Scientist: The target is the RNA chaperone Hfq from an unclassified Acidobacteriota bacterium: MRGMVHRKQAPPDQTNAENYYFIKQMQNKTAMVVMLDDGTELHGWVEWYDRNCIKLNRTEGPNLMIYKHAIRYMFKEEELRQRRRRPPRE

The starting nanobody, numbered sequentially along its chain, is: QVKLEESGGGLVQAGGSLRLSCAASGSTPINYIGGWFRQAPGKEREFVADISMADGTTYYADSVKGRFTIYRDNYKNTVYLQMNSLKPEDTAVYYCNAIETKTIPDYWGQGTQVTVSS

Colleague: The structures and binding effects are all computed, not measured, and may be mistaken.

Scientist: What does Ser52Glu do to the nanobody's binding?

Colleague: It is predicted to impair binding severely. Ser52, in CDR2, hydrogen-bonds to Glu77 on an Hfq helix, and with glutamate there the complex has no reliable modelled arrangement. A longer, negative side chain probably both crowds and repels that target acid. The starting design remains the current lead.

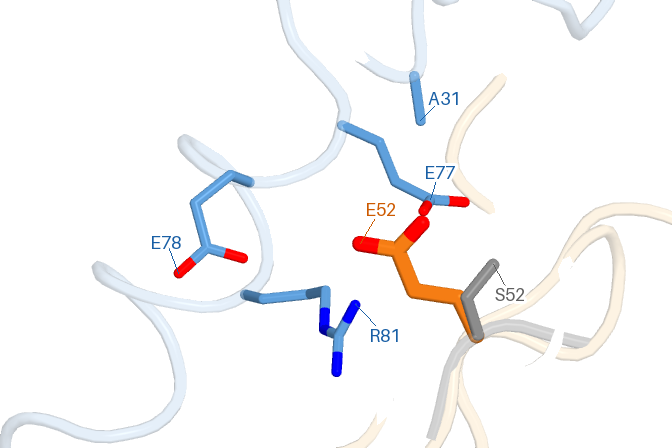
Ser52Glu overlaid on the earlier pose near Hfq's Glu77 and Arg81, with the old side chain gray, the new one orange and target residues blue. Each close-up shows one of several predicted models, with close polar atoms joined by dashes; some don't hold up in repeat predictions, and the text doesn't count them.

Scientist: After Ala54Ser, Thr57Ser and Pro105Gln, how well does it bind?

Colleague: Better, by prediction, so this becomes the current lead with all three swaps. In CDR2, Ala54 only grazes the target, whereas serine lies against Hfq's His43 and hydrogen-bonds to Glu77 and, through backbone, to Thr59. Ser57 keeps threonine's hydrogen bonds to Hfq's Arg81, and position 105 in CDR3 has no lasting contact either way. The binder's Lys102 also gains a bond to the target's Gly39 backbone. The added hydroxyl at 54 may help, but no swap is isolated.

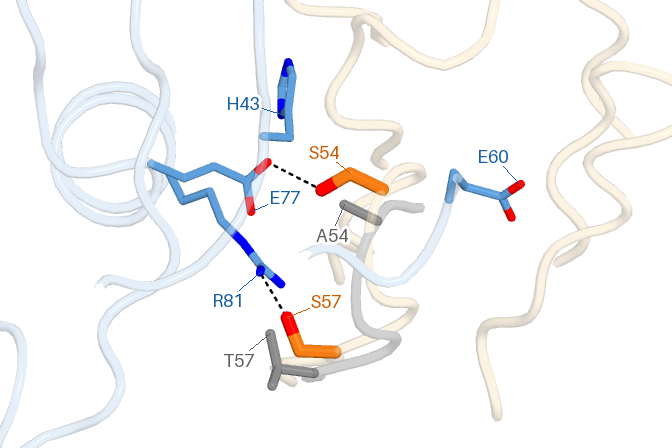
Ala54Ser and Thr57Ser with Hfq's His43, Glu60, Glu77 and Arg81.

Scientist: Where does a design with Pro29Ser, Asp55Ser and Lys102Arg rank against the current lead?

Colleague: About level in predicted binding, so the swaps are not kept. Position 29 in CDR1 stays clear of the target. Ser55 in CDR2 removes a negative charge near Hfq's Glu77. In CDR3, Arg102 keeps the bond to Hfq's Gly39 and trades a backbone hydrogen bond with Glu41 for a salt bridge. Both charge effects look favorable, yet bring no net gain.

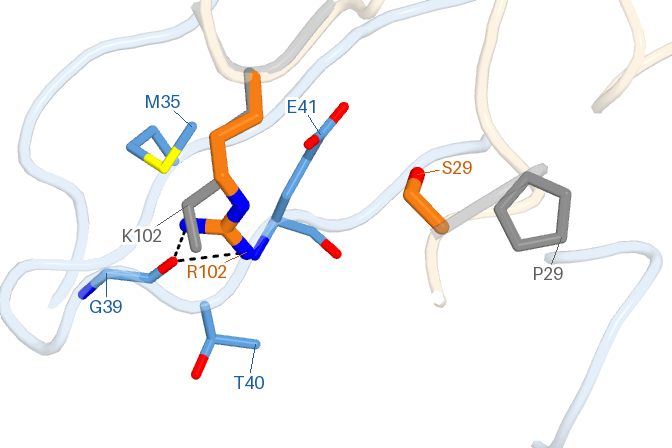
Lys102Arg and Pro29Ser, with Hfq's Met35, Gly39 and Glu41.

Scientist: Can Ser54Ala with Asp106Gln be regarded as beneficial?

Colleague: No, the pair is predicted to be inconsequential. Ala54 still rests against Hfq's His43 but loses serine's hydrogen bonds. Gln106 in CDR3 gives up aspartate's salt bridge to Hfq's Arg84, and the binder's Trp108 loses contact with that arginine too. These interactions seem dispensable, which weakens the case for the hydroxyl at 54.

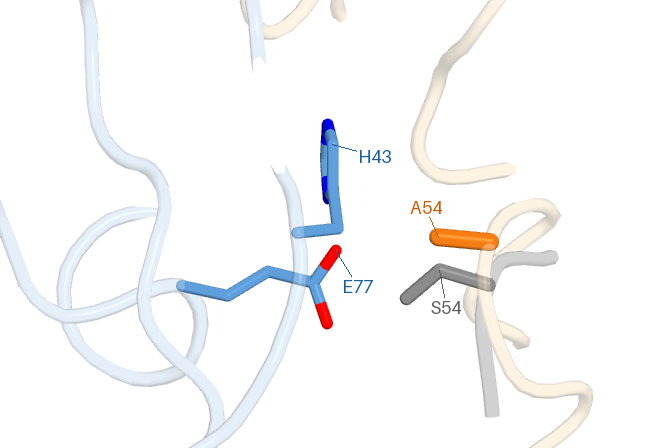
Ser54Ala beside Hfq's His43 and Glu77.

Scientist: Explain what Ser52Leu and Ile99Val do to binding.

Colleague: They greatly impair it in the predictions, leaving no trustworthy docked structure. Leucine cannot make Ser52's hydrogen bond to Hfq's Glu77, and valine shortens Ile99, a CDR3 residue lying against the target's Leu80 and Arg84. Either could be responsible, though both the glutamate and leucine results fit position 52 needing something small and polar.

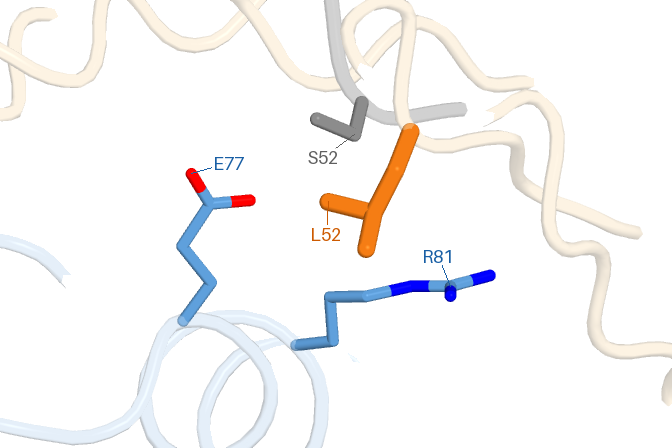
Ser52Leu near Hfq's Glu77 and Arg81.

Scientist: How well does it bind after Ile104Arg?

Colleague: Probably about as well as before. Ile104 in CDR3 touches Hfq's Leu80. Arginine keeps that contact, reaches Phe75 and hydrogen-bonds to Tyr73 on the target. Its long stem can stand in for a hydrophobic side chain, but the extra contacts bring no predicted benefit, so isoleucine stays.

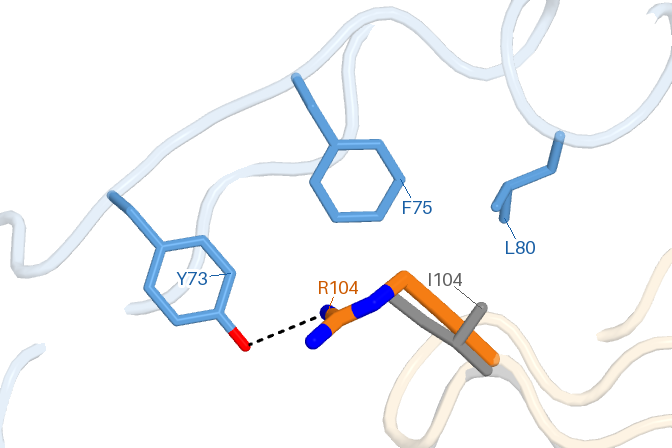
Ile104Arg with Hfq's Tyr73, Phe75 and Leu80.

Scientist: How should Thr58Val with Lys102Glu be ranked?

Colleague: Below the current lead in predicted binding. Position 58 in CDR2 only brushes Hfq's Arg81 with either residue. Glu102 keeps the backbone bond to Hfq's Glu41, but loses the one to Gly39 and puts a negative charge beside Glu41. That repulsion is the likelier cause, although the swaps come together. A new backbone bond between the binder's Asp50 and Hfq's Arg81 does not compensate.

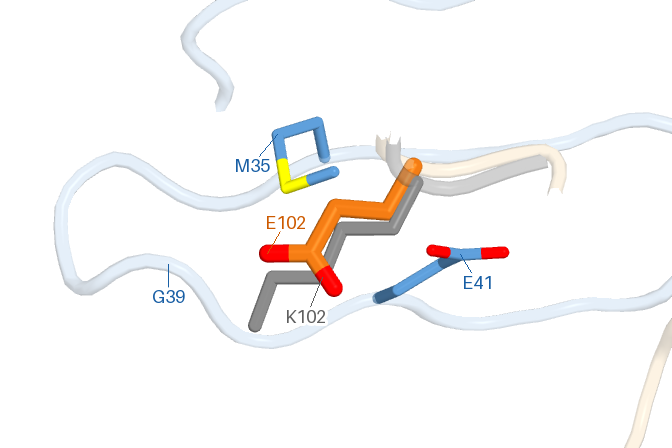
Lys102Glu with Hfq's Met35, Gly39 and Glu41.

Scientist: Are Asp50Phe and Asp106Glu good for engaging the target?

Colleague: No, they are predicted to be highly detrimental, and the nanobody has no dependable placement. Asp50 in CDR2 forms salt bridges with Hfq's Arg81 and Arg85, so phenylalanine puts a bulky, uncharged ring where the helix offers positive charge. Glu106 retains the charge that paired with Hfq's Arg84 but is longer. Losing Asp50 is the more natural explanation, without clearing Glu106.

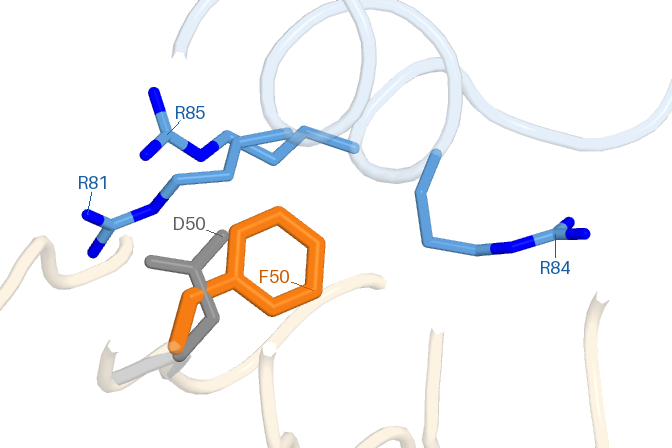
Asp50Phe superimposed on the earlier pose, with Hfq's Arg81, Arg84 and Arg85.

Scientist: What is the effect of Ile30His, Ser54Lys and Asp106Glu?

Colleague: Predicted binding falls sharply, again without a credible structure of the complex. Ile30 in CDR1 has no stable target contact to lose. Ser54 sits among Hfq's His43, Thr59 and Glu77, where alanine is tolerated but lysine may be too long. Glu106, however, appears in both this design and the last, so the cause stays uncertain.

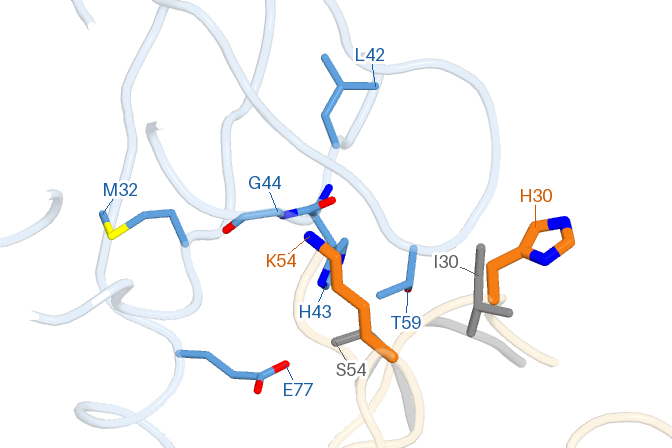
Ser54Lys and Ile30His overlaid on the earlier pose, with Hfq's His43, Gly44, Thr59 and Glu77.

Scientist: And how well does it bind with Asp55Ser alone?

Colleague: Much as before, according to the predictions. Aspartate sits near the like charge of Hfq's Glu77, while serine hardly meets that residue. Any repulsion is apparently mild, perhaps because water screens it. The current lead is unchanged.

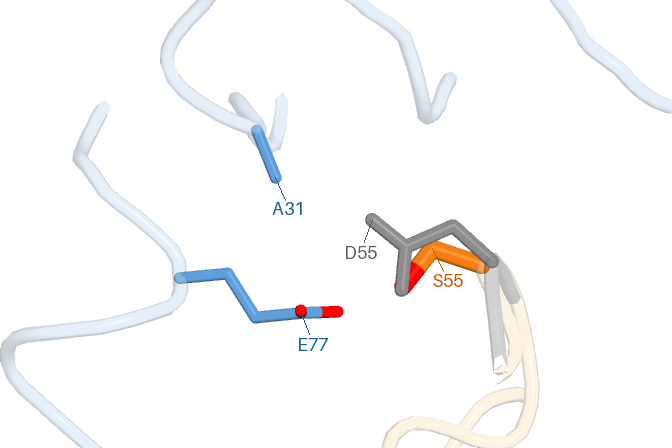
Asp55Ser near Hfq's Ala31 and Glu77.

Scientist: Where do Asn31Gly, Asn97Tyr and Lys102Leu place the design?

Colleague: Below the current lead, by prediction. Gly31 in CDR1 loses asparagine's contact with Hfq's Glu41 and just skims His43. Position 97 in CDR3 is marginal to Hfq's Arg84 before and after. Leu102 touches Glu41 but loses lysine's hydrogen bonds to it and to Gly39. The binder's Ser54, Ile99 and Trp108 also shed packing contacts, so the loss looks spread out and cannot be pinned on one swap.

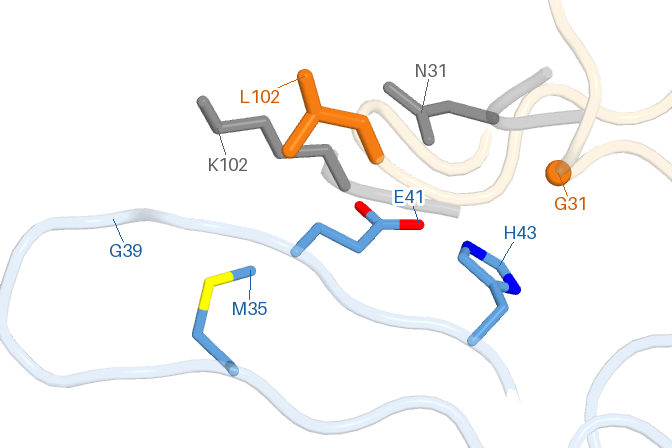
Lys102Leu and Asn31Gly with Hfq's Met35, Gly39, Glu41 and His43.

Scientist: Is Gly34Pro together with Asp55Ser beneficial?

Colleague: Yes, predicted binding improves, and both swaps enter the current lead. Gly34 in CDR1 has no persistent contact, whereas Pro34 makes a backbone hydrogen bond to Hfq's Arg84. Ser55 sits clear of the target. The binder's Ile30 gains contacts with Hfq's His43 and Glu60, while Ser54, Ser57 and Thr101 each give up some hydrogen bonding. Since Asp55Ser alone is neutral, proline probably matters, by itself or with serine. Its ring may hold the backbone so that its carbonyl meets the arginine.

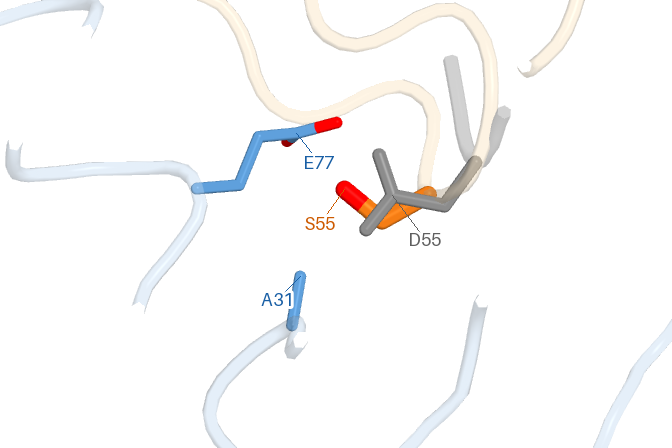
Asp55Ser with Hfq's Ala31 and Glu77.

Scientist: What do Pro34Gln and Ile99Gln do to binding?

Colleague: They are expected to weaken it. Gln34 loses the backbone bond to Hfq's Arg84, and Gln99 still touches Arg84 but no longer Leu80. The binder's Ile33 also leaves Leu80 and Asp50 loses packing with Hfq's Arg81, though Thr101 moves against Leu80. A more flexible backbone and a polar group facing a hydrophobic patch could each contribute.

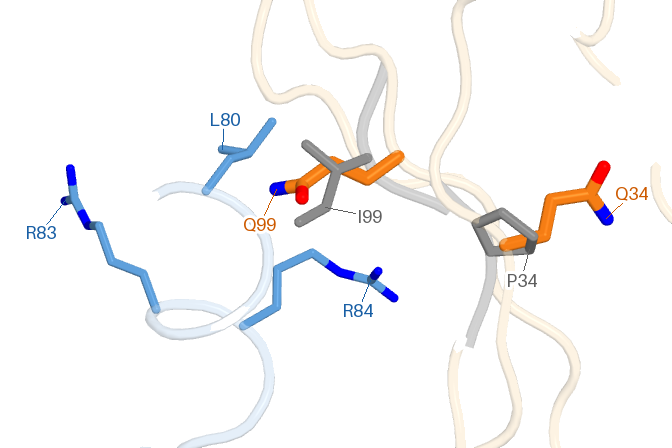
Ile99Gln and Pro34Gln with Hfq's Leu80, Arg83 and Arg84.

Scientist: After Lys102Arg and Ile104Arg, how well does it bind?

Colleague: Probably no better or worse. Arg102 keeps lysine's contacts with Hfq's Met35 and Gly39 and adds a salt bridge to Glu41. Ile104 now only grazes Hfq's Leu80 and Arg83, while arginine lies against Phe75 and Leu80 and makes a backbone bond to Arg83. Long, flexible side chains may pay as much in lost freedom and hydration as they gain. Neither is kept.

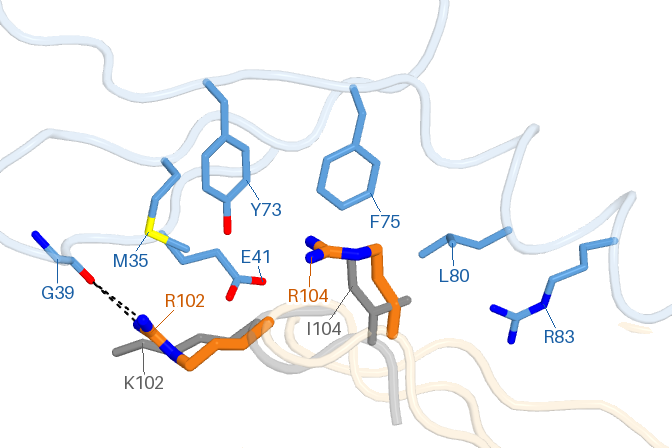
Lys102Arg and Ile104Arg with Hfq's Met35, Glu41, Phe75, Leu80 and Arg83.

Scientist: How does Lys102Arg rank by itself?

Colleague: Level with the current lead in predicted binding. Arginine retains the hydrogen bond to Hfq's Gly39 backbone, but loses the Met35 contact and forms no salt bridge to Glu41 this time. Either positive residue seems to serve here.

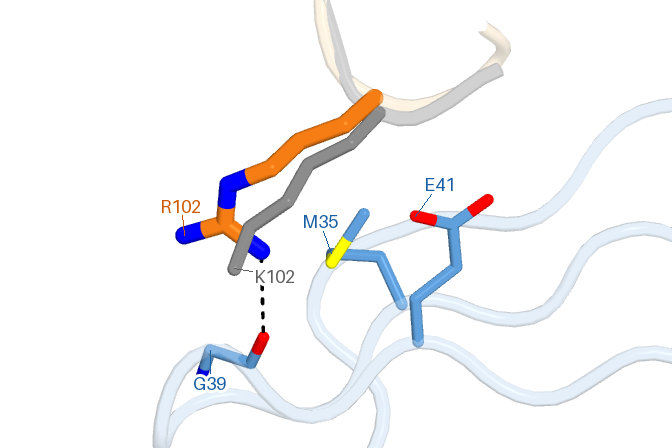
Lys102Arg beside Hfq's Met35, Gly39 and Glu41.

Scientist: Does Lys102Arg with Asp106Gly benefit engagement?

Colleague: No, it makes no real predicted difference. Arg102 again holds Hfq's Gly39 without Met35. Asp106, which in the current lead pairs with Hfq's Arg83, loses that salt bridge on becoming glycine. As with glutamine earlier, the acid at 106 appears optional. The current lead stands.

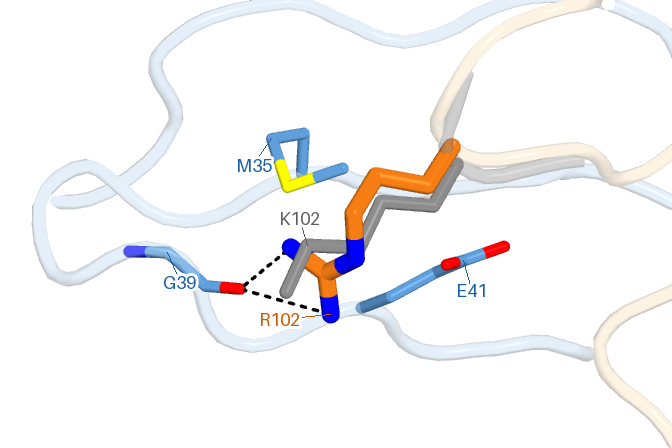
Lys102Arg with Hfq's Met35, Gly39 and Glu41.

Scientist: Explain what Gln105Pro does to binding.

Colleague: It is predicted to enhance binding, and this return to the starting residue is kept. Neither residue has a steady target contact, so the effect looks indirect, perhaps through stiffening CDR3. The contacts shift in CDR1: Asn31 gains a hydrogen bond to Hfq's Glu41 backbone, and Asn31 and Ile33 settle against His43, while Ile30's contacts and Asn31's hydrogen bond with His43 disappear. That exchange alone does not clearly explain the gain.

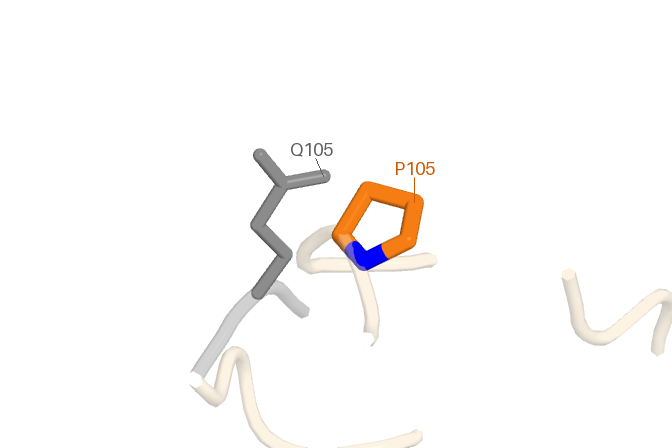
Gln105Pro, with the old binder laid onto the new pose and no target residue near enough to draw.

Scientist: Which design is best overall?

Colleague: That last one. It differs from the start by Gly34Pro, Ala54Ser, Asp55Ser and Thr57Ser, and is predicted to bind far better, with a confidently modelled interface. Its sequence is: QVKLEESGGGLVQAGGSLRLSCAASGSTPINYIPGWFRQAPGKEREFVADISMSSGSTYYADSVKGRFTIYRDNYKNTVYLQMNSLKPEDTAVYYCNAIETKTIPDYWGQGTQVTVSS

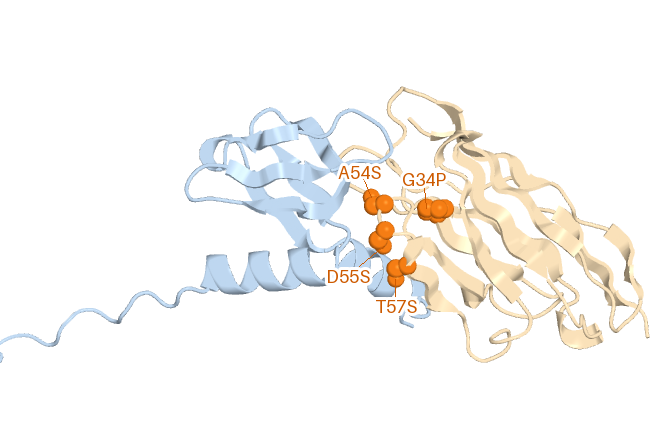
The final complex, with Hfq pale blue, the nanobody pale orange and side chains differing from the start as orange spheres.

Scientist: So what does this target want from a binder?

Colleague: The predictions favor a binder that complements Hfq's arginine-rich helix. An acid at binder position 50 pairs with the target's Arg81, Arg84 and Arg85, while framework Phe37 rests against Arg84, and Phe47 and CDR2's Tyr59 against Arg85. Hydrophobic Ile33 and Ile99 cover the helix, with Ile99 reaching Hfq's Leu80. The binder's Pro34 and Asn97 hydrogen-bond to Arg84, Ser57 to Arg81, and the small, polar Ser52 to Glu77.

On the neighboring strands, the predictions favor polar binder residues, Asn31, Thr101 and Thr103, around Hfq's Glu41, with lysine or arginine at 102. They also favor proline at 105 and probably 34, plausibly for backbone shape.

They disfavor glutamate at 52 most clearly. From combined swaps, they also caution against bulk at 52 or 54, replacing the acid at 50 with a ring, shortening Ile99 or making it polar, an acid or leucine at 102, and possibly glutamate at 106. Extra contacts from arginine at 102 or 104 bring no predicted advantage.